Scientist: The target is bacterial single-stranded DNA-binding protein: MGLNRVILTGNLTADPELRYTQTGQARTRFNIAVDRQYRDREGKLQRETTFVPIVVWGPQAESCANYLQKGRMVAVDGRLRIDTFETQEGERRKVVEVVAQRVEFLGPRPEGVEAEEEPIERPGPEPEPEPEEEIPF

The starting minibinder is: GNPSPYYGNPKFLEFLEIQADYYERPADDPEIYESYGMSREDWLADLRDYRAAVAESKAKLAAAAQ

The two are predicted to dock like this:
Amino acid sequence: MGLNRVILTGNLTADPELRYTQTGQARTRFNIAVDRQYRDREGKLQRETTFVPIVVWGPQAESCANYLQKGRMVAVDGRLRIDTFETQEGERRKVVEVVAQRVEFLGPRPEGVEAEEEPIERPGPEPEPEPEEEIPF
Amino acid sequence: GNPSPYYGNPKFLEFLEIQADYYERPADDPEIYESYGMSREDWLADLRDYRAAVAESKAKLAAAAQ
Repeated sequence: MGLNRVILTGNLTADPELRYTQTGQARTRFNIAVDRQYRDREGKLQRETTFVPIVVWGPQAESCANYLQKGRMVAVDGRLRIDTFETQEGERRKVVEVVAQRVEFLGPRPEGVEAEEEPIERPGPEPEPEPEEEIPF
Repeated sequence: GNPSPYYGNPKFLEFLEIQADYYERPADDPEIYESYGMSREDWLADLRDYRAAVAESKAKLAAAAQ
């Protein structure tokens, strides 16, 4: 028995796709772009984007489809699945998937903004939600 | 869906092509897609989505080359 946990943050590359199986279980799929910066052996700053397919099952799948859209940032807490296959040309390839246990919706700034409806006008400052600005972890 | 800002990115095209290739092989093997709790129709829907995304990404790259 081993530990299999992947924690990622990234932006949706397109709107999520929600479908229901024949037994009525909800499944949502989307891809995220995960950016990183690092310095190479010569000290130059490099940027790298990694694309990760995400699958969400059950009631959370419906929430993802209802609230997420292209460009939205999420935090994904899930498990890694890797499969090896052969293309029609005979080349061996790997596919990676993260099966989400939990998806947190990030940005725009969540604390006061996400609690706020987008009304045409607001009659004054809304009560601020909570003052937790700490980055989780 | 909505156009992705990544459809003009060659690395994203490579990612999409790998996904499409993956979904194409298992579509004829119920032992595979059923192991993921999916019907054949569910699996083919994912394949169609990835093929459409590949086509859109290729079109975007071709337009940028003008």

Colleague: All structures and binding outcomes here are computer predictions, not measurements.

Scientist: Does binding get worse or better with the binder edits F12V+Y50D?

Colleague: Far worse, most likely. F12 rests against target T13 and F51, while Y50 hydrogen-bonds to target R29 and N31. The variant has no reliable docking. Removing either ring could be responsible, and the starting design remains the template.

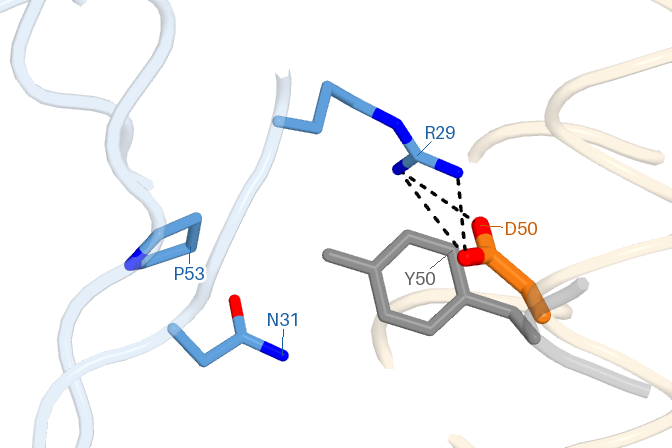
Y50D is shown near target R29, N31 and P53, with the old side chain gray, the new one orange and target residues blue. Here and below, any dashes link polar atoms that lie close in one sampled model; the description keeps to bonds found in a majority of the models.

Scientist: Any binding benefit from Q19W+Y22L?

Colleague: None; it's a predicted liability. Q19 only grazes the target, whereas W19 lies against its R29, P53, V95 and E97. But L22 lacks tyrosine's hydrogen bond to target D83, and binder D46 and D49 lose their salt bridges to target R29. The extra packing apparently can't compensate.

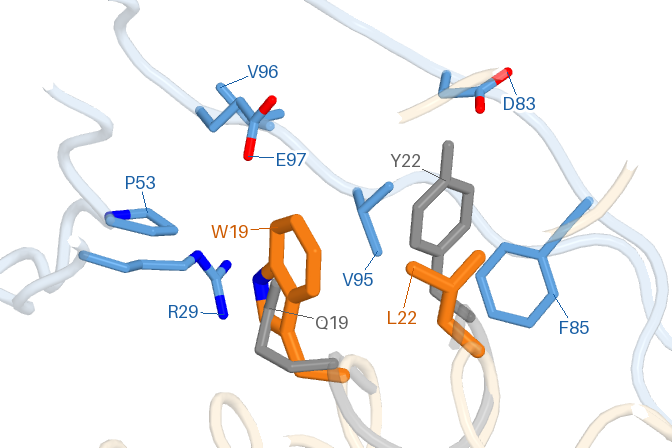
Q19W+Y22L is shown with target R29, P53, D83, F85, V95 and E97.

Scientist: Is binding impaired by M38Y+D49Y?

Colleague: No, it's predicted to be preserved. Y38 adds hydrogen bonds to target R27 and E97, while Y49 gives up salt bridges to target R19 and R29. Gains and losses may cancel, and the template stays.

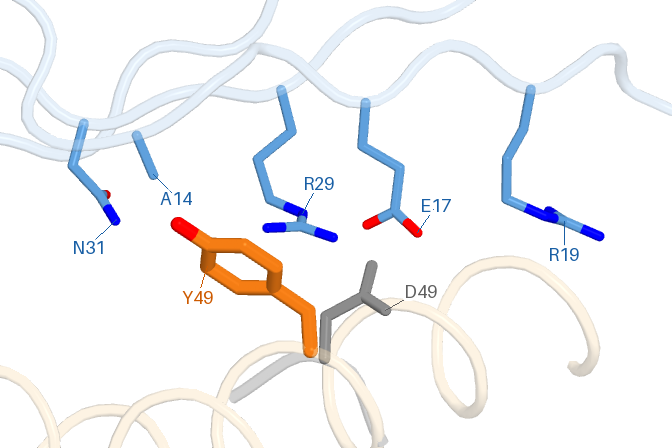
D49Y is shown with target E17, R19 and R29.

Scientist: Would N2G+D21S+Y36N+G37R make a stronger or weaker binder?

Colleague: Stronger, by prediction, so this becomes the template. The binder's first two residues gain backbone hydrogen bonds to target K70, perhaps through glycine's flexibility, and R37 settles against target W57. S21 still touches target F85, and N36 keeps a hydrogen bond to target R81, though not D83. No single edit can take the credit.

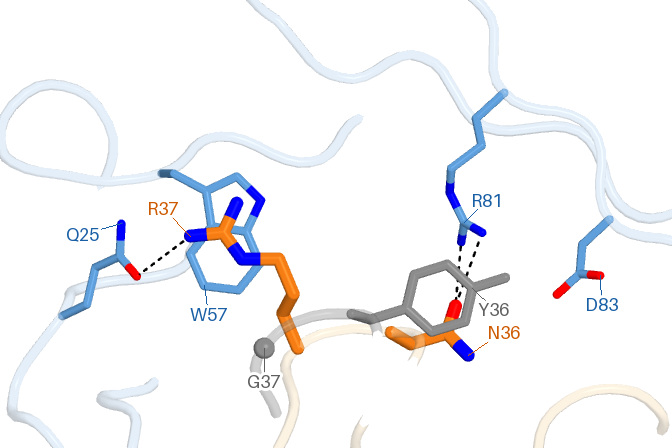
Y36N+G37R is shown with target W57, R81 and D83.

Scientist: Is binding worse or better with R25S?

Colleague: Most likely neither, so R25 stays. Serine at this spot in the first helix still touches target F85 but loses arginine's salt bridge to target D83, suggesting that bridge adds little.

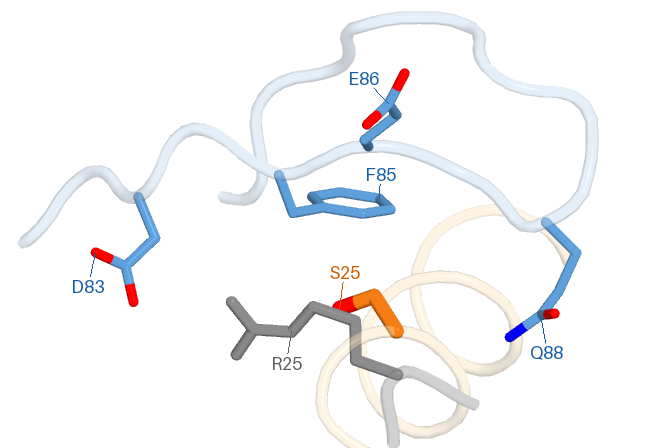
R25S is shown with target D83, F85, E86 and Q88.

Scientist: Any benefit from G1Y+F12I+F15Y+E24M?

Colleague: None; it's a large predicted liability, with no dependable bound structure. In the template, G1 and E24 make backbone hydrogen bonds, and F12 and F15 both meet target F51. Disturbing that aromatic cluster is a plausible cause, but this trial can't separate the edits.

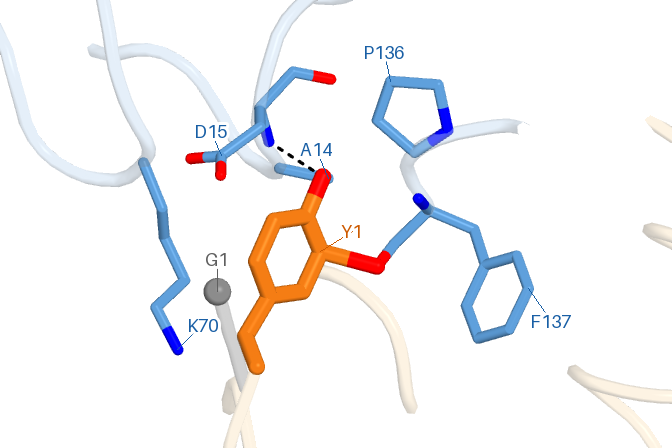
G1Y is shown with target D15 and K70.

Scientist: Is binding impaired by F15V?

Colleague: Yes, the prediction is weaker binding. From the first helix, F15 covers target N31, F51 and P53; valine reaches only the last two. A short, branched side chain probably fills this space less well, and it also suits helices less.

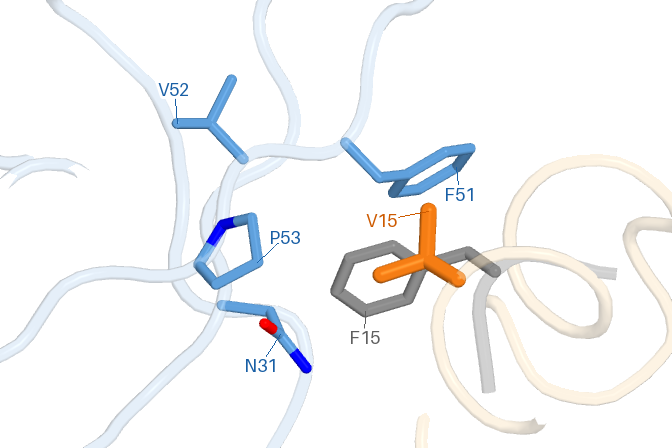
F15V is shown with target N31, F51 and P53.

Scientist: Would you call P26L+D46N stronger or weaker?

Colleague: Stronger, as modelled, and it's the new template. L26 brushes target D83 and F85, where proline had no lasting contact. Its neighbor R25 gains contacts with target T87, Q88 and the E86 backbone, perhaps because removing proline relaxes the helix end. N46 trades salt bridges with target R19, R27 and R29 for a hydrogen bond to R29. This trial alone can't say which edit helps.

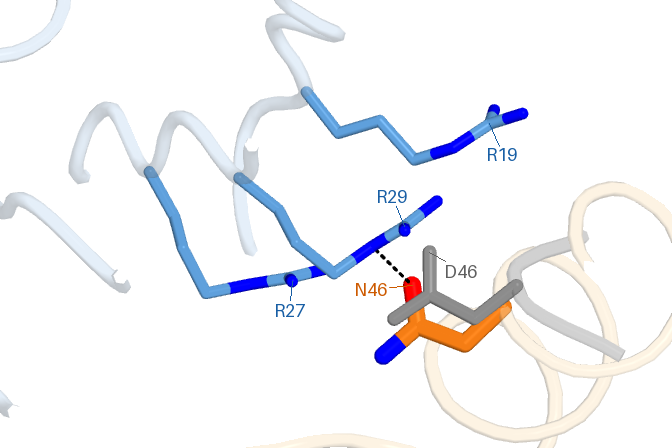
D46N is shown with target R19, R27 and R29.

Scientist: Does binding get worse or better with I18Y?

Colleague: Worse, most likely. I18, in the first helix, leans on target F85. Tyrosine keeps that contact, adds target R93, K94 and V95, and hydrogen-bonds to the K94 backbone. The contacts don't explain the decline.

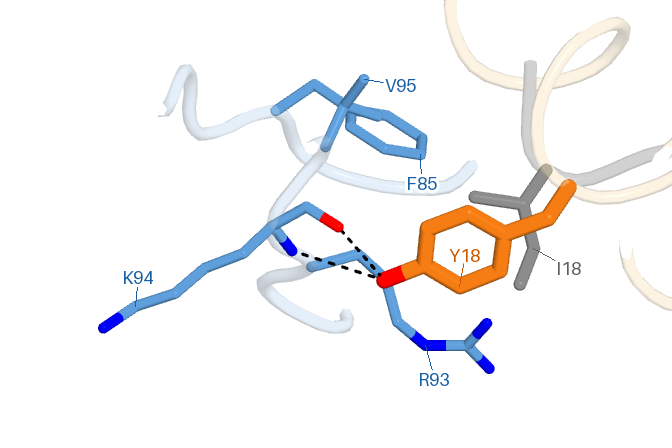
I18Y is shown with target F85, R93, K94 and V95.

Scientist: Any binding benefit from P3V+F12D+S21E+N36M?

Colleague: None; predicted binding falls sharply, and the binder can't be placed reliably. The template's P3, S21 and N36 meet target K70, F85 and R81, respectively. Putting a charge where F12 meets target F51 seems especially costly, though the other edits may contribute.

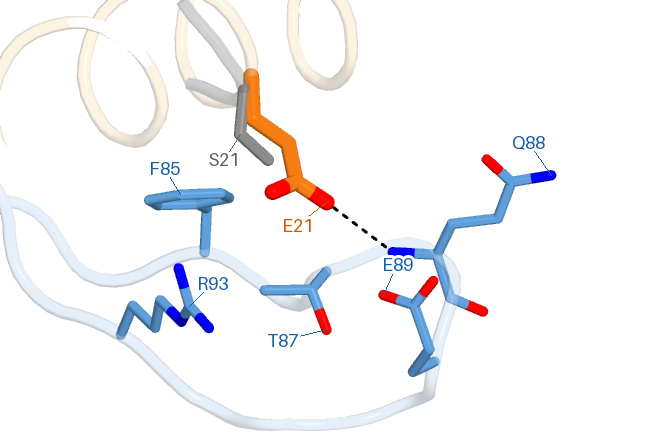
S21E is shown with target F85, T87 and R93.

Scientist: Is binding impaired by P3E+D49N?

Colleague: No, it's expected to hold, and the template is unchanged. Binder position 3 bonds to target K70 through its backbone, which glutamate also does. N49 loses salt bridges to target R19 and R29 but replaces a like-charge encounter with target E17 with a hydrogen bond, possibly an even trade.

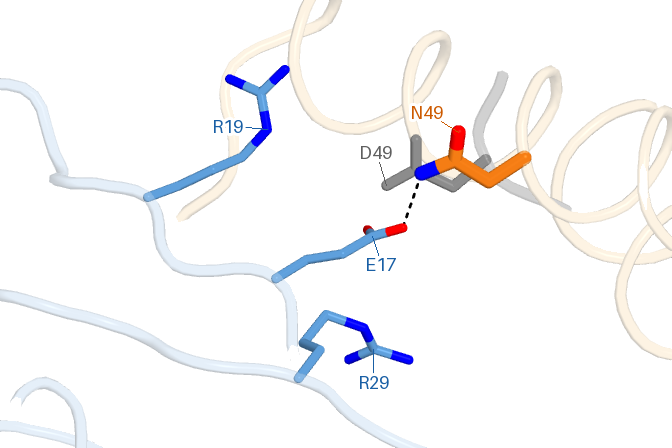
D49N is shown with target E17, R19 and R29.

Scientist: Would I18H+Y22R+R25H+R37G give a stronger or weaker binder?

Colleague: Much weaker, by prediction, with no trustworthy complex. The template's I18, Y22 and R25 all gather around target F85, and R37 lies on target W57. Changing them together probably dismantles too much packing.

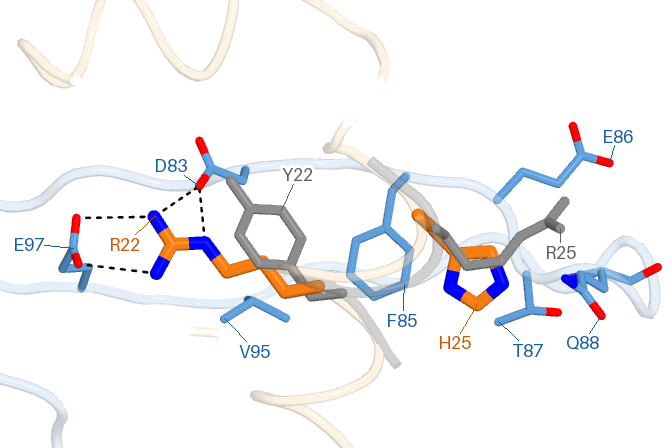
Y22R+R25H is shown with target D83, F85, E86 and V95.

Scientist: Is binding worse or better with N46D?

Colleague: Better, most likely, and it's carried forward. Restoring aspartate in the third helix replaces a hydrogen bond to target R29 with salt bridges to target R27 and R29, a natural match for this positive patch. That suggests P26L drove the earlier gain despite D46N.

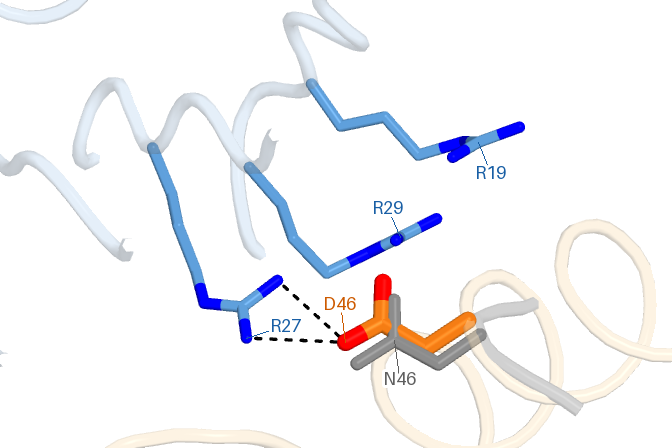
N46D is shown with target R19, R27 and R29.

Scientist: Any benefit from F12L+R37F?

Colleague: None; it's a computed liability. L12 keeps target F51 but loses target T13, while F37 lies against target W57 as arginine did. Leucine's shorter reach may be the cause, but neither edit is isolated.

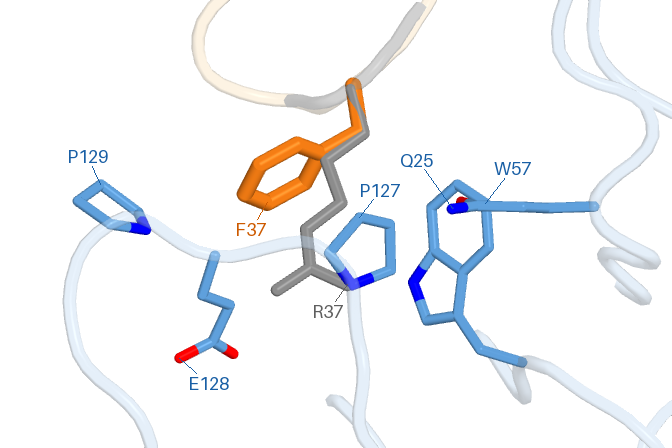
R37F is shown with target Q25 and W57.

Scientist: Is binding impaired by F15Y+Y23Q+R25M+D49Q?

Colleague: Yes, severely, in the prediction. Y15 adds a hydrogen bond to target N31, but Q23 loses tyrosine's faint contacts, M25 loses the bond to target E86's backbone, and Q49 loses the salt bridges to target R19 and R29. Other variants tolerate losing those bridges, so they are unlikely to be the whole explanation.

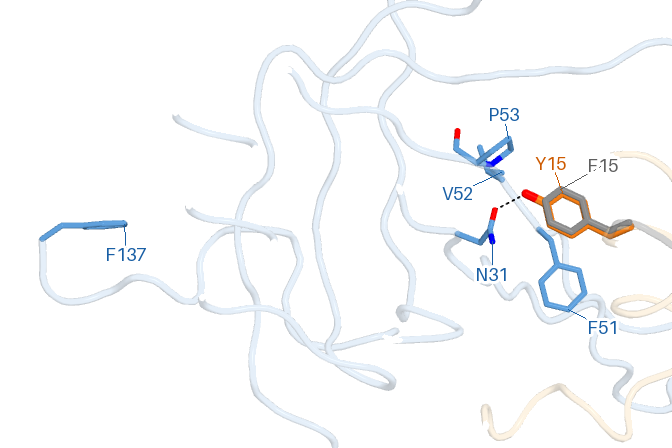
F15Y is shown with target N31, F51 and P53.

Scientist: Would S4Q+F15M+Y22T+R37I be stronger or weaker?

Colleague: Far weaker, as modelled, with no credible docking. The edits replace S4, which bonds to target T13's backbone, R37 on target W57, and the rings facing target F51 and F85. Losing both rings may matter most.

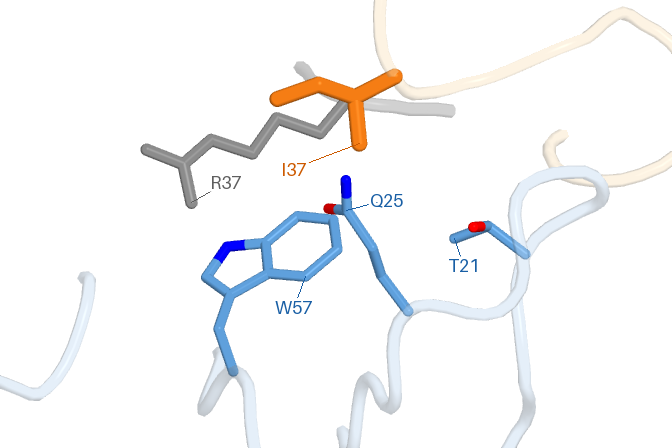
R37I is shown with target T21, Q25 and W57.

Scientist: Which design is best overall?

Colleague: The one carrying N2G+D21S+P26L+Y36N+G37R, predicted to bind far better than the start: GGPSPYYGNPKFLEFLEIQASYYERLADDPEIYESNRMSREDWLADLRDYRAAVAESKAKLAAAAQ

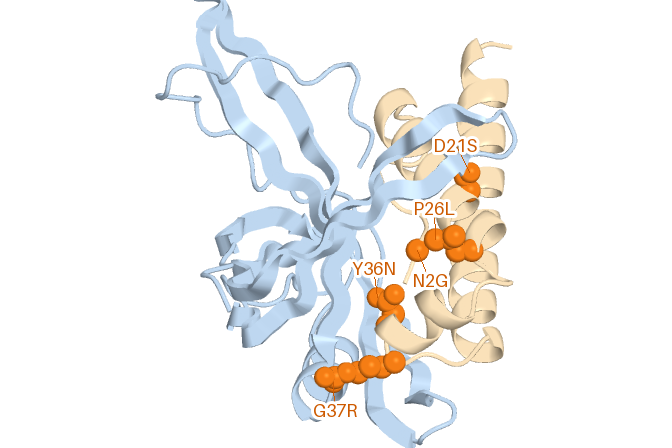
The final complex shows the target in pale blue and the binder in pale orange, with side chains that differ from the start as orange spheres.

Scientist: What does this target want from a binder?

Colleague: The predictions favor phenylalanines at binder positions 12 and 15, against the target strand carrying F51. Around target F85, they favor isoleucine at 18, tyrosine at 22, which also bonds to target D83, and apparently leucine over proline at 26. The target's R27 and R29 prefer aspartate to asparagine at binder position 46, with binder Y50 hydrogen-bonding nearby. Binder G2, S21, N36 and R37 are supported only as a group, while positions 3, 25, 38 and 49 tolerate some change.

They argue against shrinking F15 to valine, enlarging I18 to tyrosine, or replacing several aromatic anchors at once. Extra contacts alone don't ensure better predicted binding.